User: The target is a kinesin light chain from Pleosporales, possibly a single domain: MLLEVLKKRKQILGEEHPDTISAMNNLANTLGDQGKLDESIAMLKNAYRKITVLLGNYHPHLKVVCANLTRRLLRRFAELFSQTPQDGEEELYQYTLSDFKQIFSSQHTSTILFTKLIADINAKTGLIK
The starting binder is a nanobody: QVQLQESGGGLVQAGGSLRLSCAASGTISNILYSGWYRQAPGKQREWVAGIFINDFLVYADFVKGRFTISRDNAKNTVFLQMNSLKPEDTAVYYCNRVIKGRYGLYIPWGKGTQVTVSS

Modelled complex:
Amino acid sequence: MLLEVLKKRKQILGEEHPDTISAMNNLANTLGDQGKLDESIAMLKNAYRKITVLLGNYHPHLKVVCANLTRRLLRRFAELFSQTPQDGEEELYQYTLSDFKQIFSSQHTSTILFTKLIADINAKTGLIK
Amino acid sequence: QVQLQESGGGLVQAGGSLRLSCAASGTISNILYSGWYRQAPGKQREWVAGIFINDFLVYADFVKGRFTISRDNAKNTVFLQMNSLKPEDTAVYYCNRVIKGRYGLYIPWGKGTQVTVSS
Repeated sequence: MLLEVLKKRKQILGEEHPDTISAMNNLANTLGDQGKLDESIAMLKNAYRKITVLLGNYHPHLKVVCANLTRRLLRRFAELFSQTPQDGEEELYQYTLSDFKQIFSSQHTSTILFTKLIADINAKTGLIK
Repeated sequence: QVQLQESGGGLVQAGGSLRLSCAASGTISNILYSGWYRQAPGKQREWVAGIFINDFLVYADFVKGRFTISRDNAKNTVFLQMNSLKPEDTAVYYCNRVIKGRYGLYIPWGKGTQVTVSS
């Protein structure tokens, strides 16, 4: 359904058209609602890259895609963190931080937000030791 | 050993509101994260919302502003305020916590509370 809409928009309008990018964001939202979180994140990464590279930093969709992508990365982190009881948390921190850095860079506000979350968790964990 | 008890579930009409509570028994320190989950019959358990030790809040996409997670540290209680409820929100709601214990992370779960939303 939504995947078929995206395919038709790619064929008719091209991959760089704003309506095609909007369809990618809408499909990613549906995938997230269905619990297909990795697929949702992959589609949002692609949309973010297309906006920043092909359409520019002031394109109206950039803020929406950035916010949706940041939320989905944080949602995936929260779900995995609640399932990672021993010795796995550092790998999870690095995996998620790597995603933020690759997508947004180290200086982006979303990457700084996640870095601060890790620091706060580690500070409390260190006090328990 | 920490035990979690959910409460506040029940039957409500679509559009209505419920407030779920997750109370912890026993002495608890250094709760790193508290989460709410739900499971409808025949479906996998799905994450709803979480609150980290630094009060950072994260919500599932289907929440769309309808639910708010909060906590009262003095009472060792976490809440889920659910507004604008829909029939598809019908499920057993569970809470958990991620606690730093002596031997690593400890993740207790509650036994759940039923939420039923009639059309």
Where do they meet?

Model: The nanobody covers a mostly helical surface around the target's Ala78, Phe81 and Ser82, extending to Lys124 and a loop beginning at Thr84. Numbering is sequential along each chain, without an antibody scheme. All structures and outcomes here are model predictions, untested by experiment. Each variant is compared with the template, the best design so far.

User: What does V58I do?

Model: The predicted effect is neutral, so the template stays. Val58, in the binder's CDR2, rests against the target's Leu74 and Arg75. Isoleucine keeps only Leu74, and its extra carbon brings no apparent benefit.

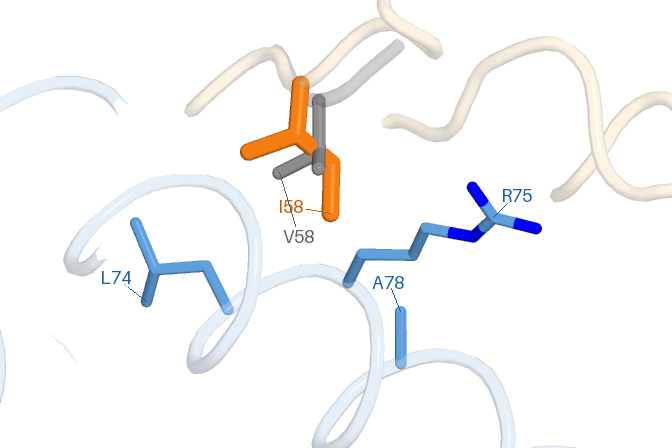
V58I near the target's Leu74, Arg75 and Ala78, with the old side chain gray, the new one orange and target residues blue. Each close-up shows one of several predicted models, with close polar atoms joined by dashes; a bond that most other predictions lack is treated as absent in the text.

User: And F52Y, also in CDR2?

Model: It is predicted to destabilize the complex. Phe52 nestles among the target's Phe77, Ala78, Phe81 and Leu117. The variant has no reliable pose, but a hydroxyl plausibly suits this oily patch poorly.

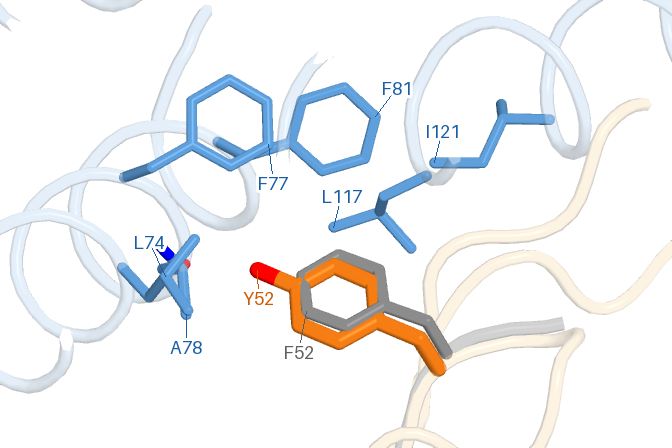
F52Y among the target's Phe77, Ala78, Phe81 and Leu117.

User: What about V58D?

Model: The predicted effect is negative, with no dependable placement of the binder. Although target arginines are nearby, this spot seems to prefer a nonpolar neighbor for Leu74, which both valine and isoleucine supply.

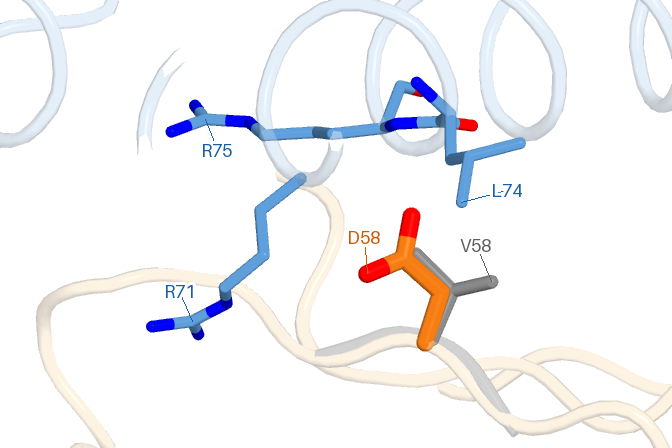
V58D laid onto the template's pose, near the target's Arg71, Leu74 and Arg75.

User: How does Y33S fare in CDR1?

Model: This swap is predicted to destabilize the complex. Tyr33 covers the target's Ala78 and Phe81. The variant's geometry is uncertain, though serine is probably too small to replace the ring.

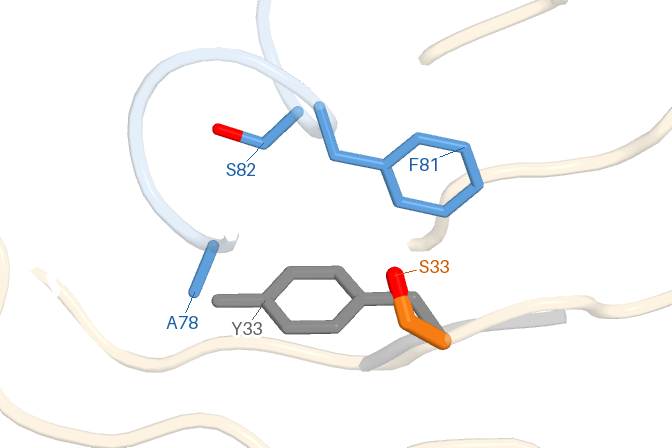
Y33S overlaid on the template's pose, with the target's Ala78, Phe81 and Ser82.

User: And its neighbor, with L32I?

Model: The predicted effect is negative. Leu32 leans on the target's Phe81. Isoleucine is similarly hydrophobic but branches nearer the backbone, so shape may matter, though there is no trustworthy pose to confirm it.

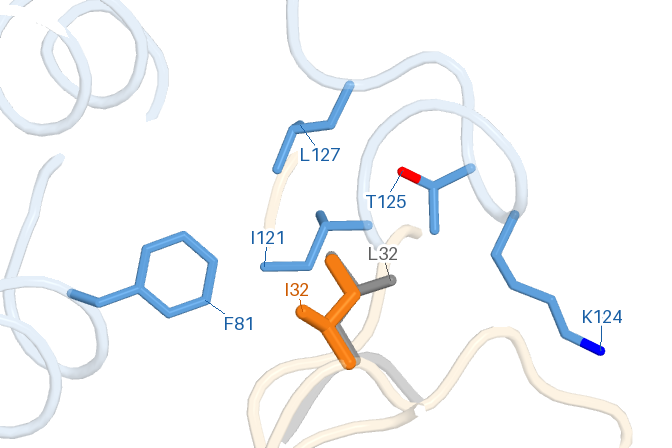
L32I beside the target's Phe81, Ile121 and Thr125.

User: What happens with L105Y in CDR3?

Model: It is predicted to destabilize the complex. Leu105 lies against the target's Phe81 and Glu89. The variant cannot be placed with confidence; perhaps the ring is too bulky here.

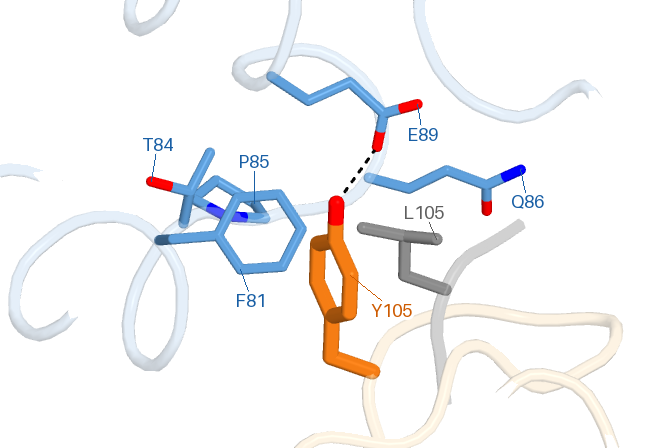
L105Y near the target's Phe81, Gln86 and Glu89.

User: What about reversing a charge with K100E?

Model: The predicted effect is negative, and the pose is unresolved. Lys100, in CDR3, touches the target's Thr125 and Ile128. Glutamate shortens that reach and may be repelled by acidic target residues nearby.

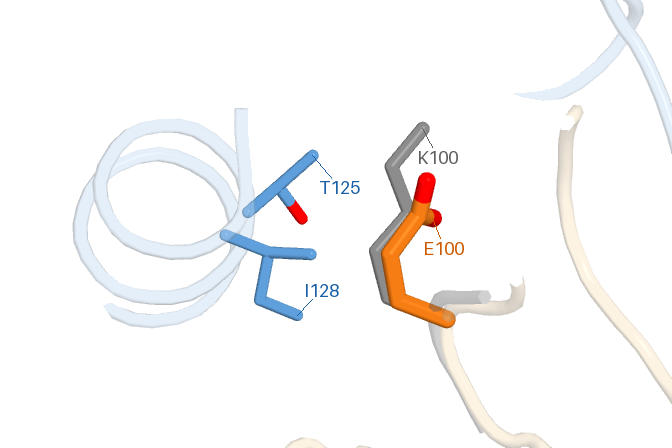
K100E laid onto the template's pose, with the target's Thr125 and Ile128.

User: And L105N?

Model: This is predicted to stabilize the complex greatly, and it becomes the template. Leucine's packing on the target's Phe81 and Glu89 gives way to hydrogen bonds with Glu89 and the Thr84 backbone. A small amide seems to suit this polar edge, even though the binder's Phe56 loses touch with the target's Leu113.

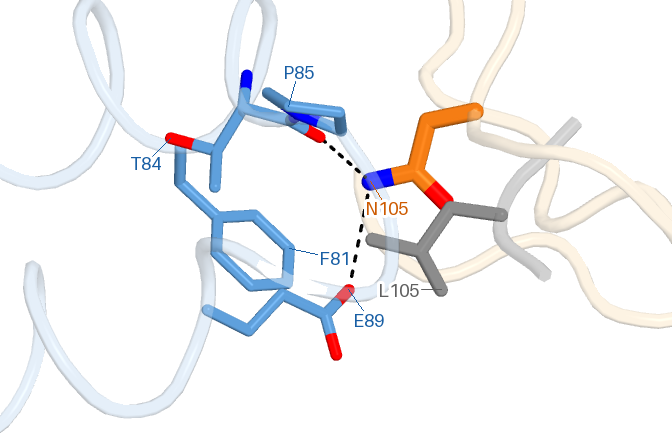
L105N with the target's Phe81, Thr84, Pro85 and Glu89.

User: On that template, what does K100T do?

Model: The predicted effect is strongly negative. Lys100 now forms a salt bridge with the target's Glu89 while touching Thr125. No credible pose emerges for threonine, but like glutamate it lacks the length and positive charge that seem useful here.

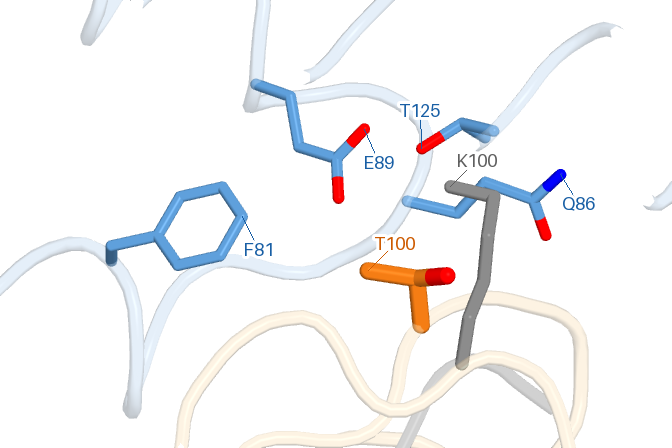
K100T near the target's Gln86, Glu89 and Thr125.

User: How about F56V in CDR2?

Model: It is predicted to destabilize the complex. Phe56 spans the target's Leu74 and Leu117, whereas valine makes no lasting contact, presumably falling short. The binder's Phe52 also loses the target's Ile121.

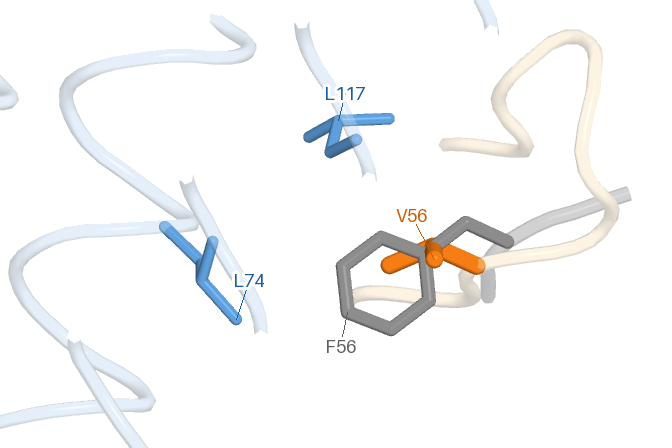
F56V with the target's Leu74 and Leu117.

User: And D55G, next door?

Model: The predicted effect is positive, so this swap joins L105N in the template. Neither aspartate nor glycine steadily touches the target, although the binder's Asn96 gains a hydrogen bond to the target's Ser82 backbone. Glycine might ease the CDR2 turn, but local contacts don't explain the gain.

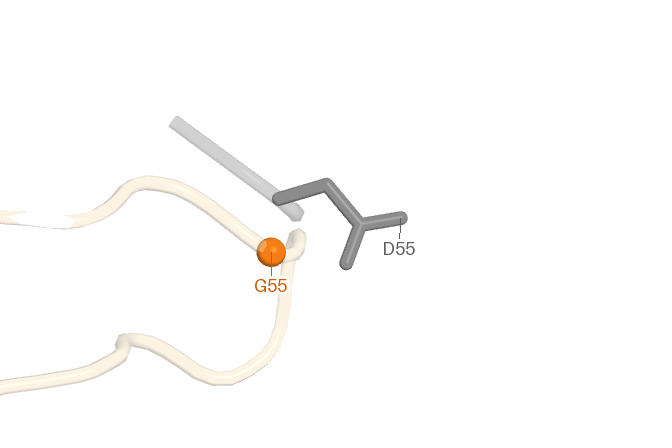
D55G, with no target residue close enough to be drawn.

User: What does N54D do in the same loop?

Model: It is predicted to destabilize the complex severely. Asn54 hydrogen-bonds to the target's Asp120 and rests against Lys124. The variant's placement is unreliable, but aspartate would remove the side-chain donor and likely set two negative charges together.

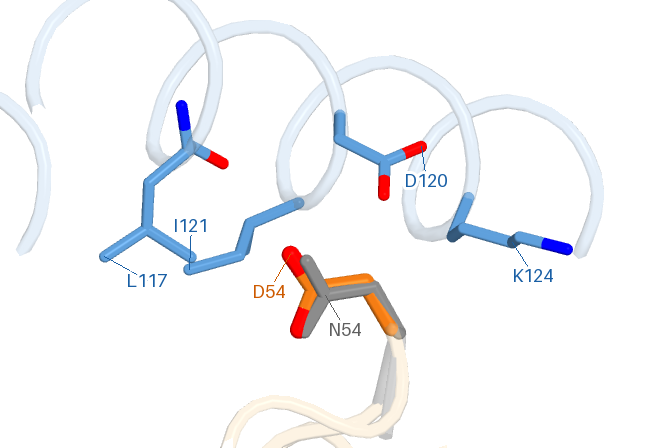
N54D overlaid on the template's pose, near the target's Asp120 and Lys124.

User: And I53L?

Model: The predicted effect is negative. Ile53, in CDR2, fits against the target's Ile121, Lys124 and Ile128; leucine retains only Lys124, suggesting that the branching pattern matters. The binder's Asn96 also loses its bond to the target's Ser82.

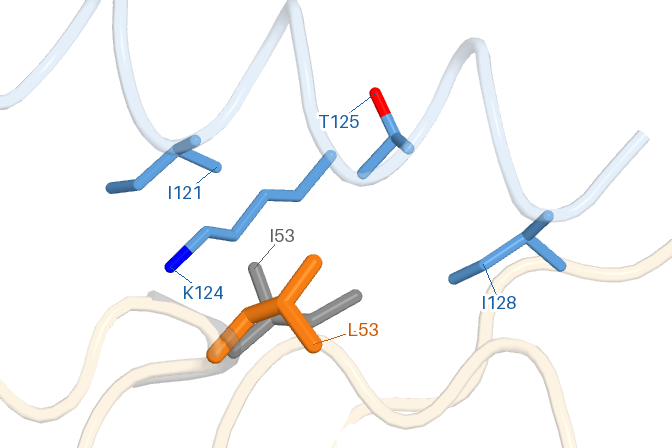
I53L among the target's Ile121, Lys124 and Ile128.

User: What about N105E?

Model: This swap is predicted to destabilize the complex sharply. Asn105 hydrogen-bonds to the target's Glu89. Glutamate instead puts a like charge beside it, probably outweighing new packing and a backbone hydrogen bond with the target's Gln86. The binder's Lys100 also loses its salt bridges to the target's Asp87 and Glu89.

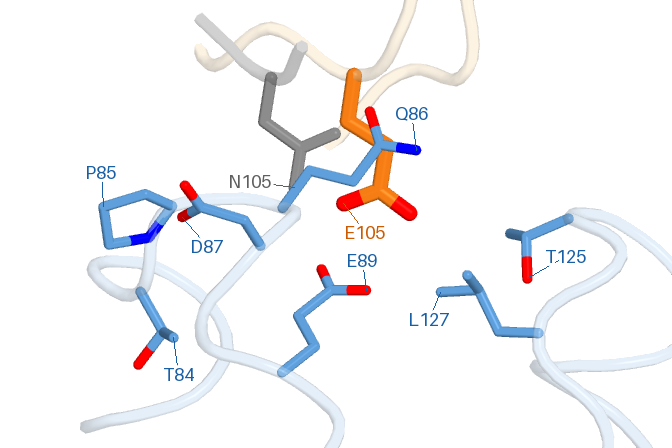
N105E with the target's Gln86, Asp87 and Glu89.

User: How does I107Y fare in CDR3?

Model: The predicted effect is strongly negative. Ile107 sits against the target's Gln83, while tyrosine contacts Ser82 and hydrogen-bonds to the Thr84 backbone. Despite some new contacts elsewhere, the binder's Leu32, Asn96 and Lys100 lose their links to the target's Thr125, Ser82 and Asp87, respectively. The larger ring may shift the binder.

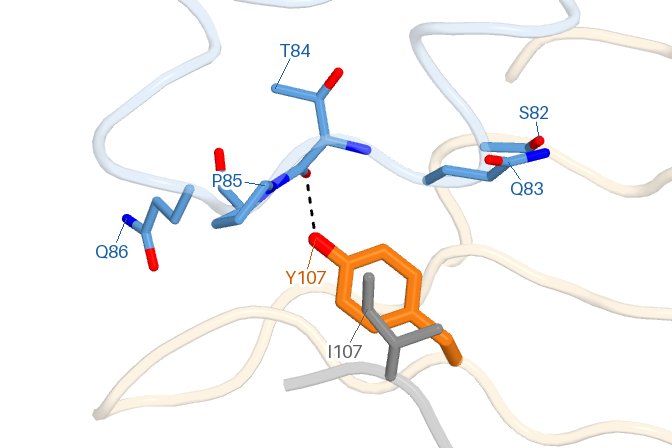
I107Y beside the target's Ser82, Gln83 and Thr84.

User: And R102P, also in CDR3?

Model: It is predicted to stabilize the complex and is carried forward with L105N and D55G. Neither arginine nor proline holds a target contact, but the binder's Asn105 gains packing on the target's Pro85 and a backbone-to-backbone hydrogen bond with Gln86. Proline may stiffen CDR3 in a useful shape.

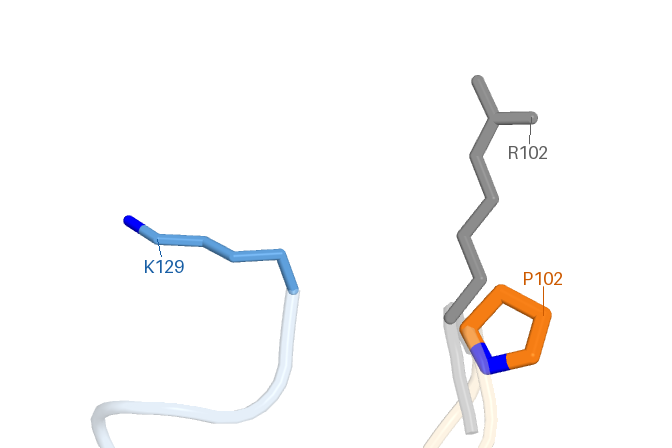
R102P near the target's Lys129.

User: What does N105Q do?

Model: The predicted effect is strongly negative. Asn105 now touches the target's Pro85 and hydrogen-bonds to Glu89 and the Gln86 backbone. Glutamine bonds to the Thr84 backbone instead and merely brushes Glu89. The same amide, one carbon farther out, apparently misses asparagine's partners.

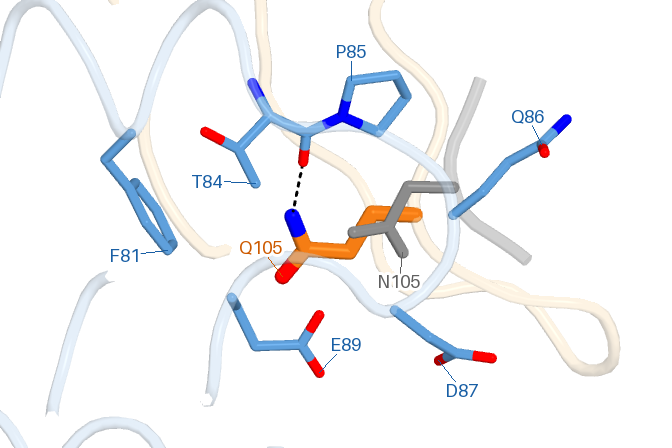
N105Q with the target's Thr84, Pro85, Gln86 and Glu89.

User: Which design comes out best overall?

Model: D55G+R102P+L105N, which is predicted to form a far more stable complex than the start, with a confidently modelled interface: QVQLQESGGGLVQAGGSLRLSCAASGTISNILYSGWYRQAPGKQREWVAGIFINGFLVYADFVKGRFTISRDNAKNTVFLQMNSLKPEDTAVYYCNRVIKGPYGNYIPWGKGTQVTVSS

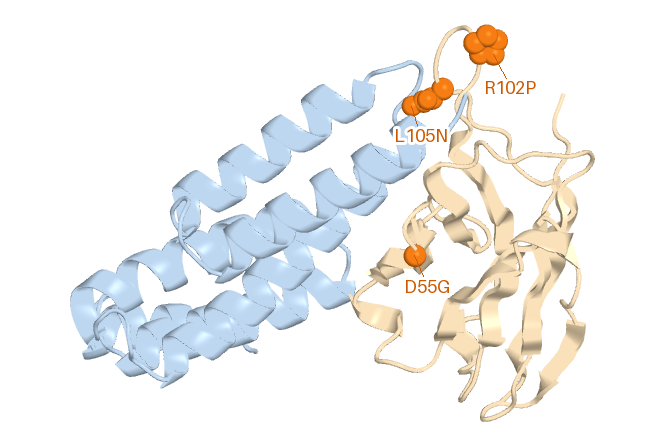
The final complex, target pale blue and binder pale orange, with the side chains changed by D55G+R102P+L105N as orange spheres.

User: So what does this target want from a binder?

Model: The predictions favor close-fitting nonpolar side chains over the target's helices: the binder's Leu32, Tyr33 and Phe52 around Phe81, Ile53 against Ile121 and Ile128, Phe56 across Leu74 and Leu117, and valine or isoleucine at 58.

At the acidic edges, they favor neutral donors and positive charge: the binder's Asn54 facing Asp120, Lys100 near Asp87, and a short amide, Asn105, meeting Gln86 and Glu89. The binder's Gly55 and Pro102 seem to help indirectly, through loop shape. Its framework Tyr37, Trp47 and Asp61 also contact the target, at Ser82, Ala78 and an arginine cluster respectively, but no variant probes them.

The predictions disfavor acidic residues at binder positions 54, 58, 100 and 105, shrinking the rings at 33 or 56, tyrosine at 52, 105 or 107, and even subtle changes of branching at 32 and 53 or of length at 105.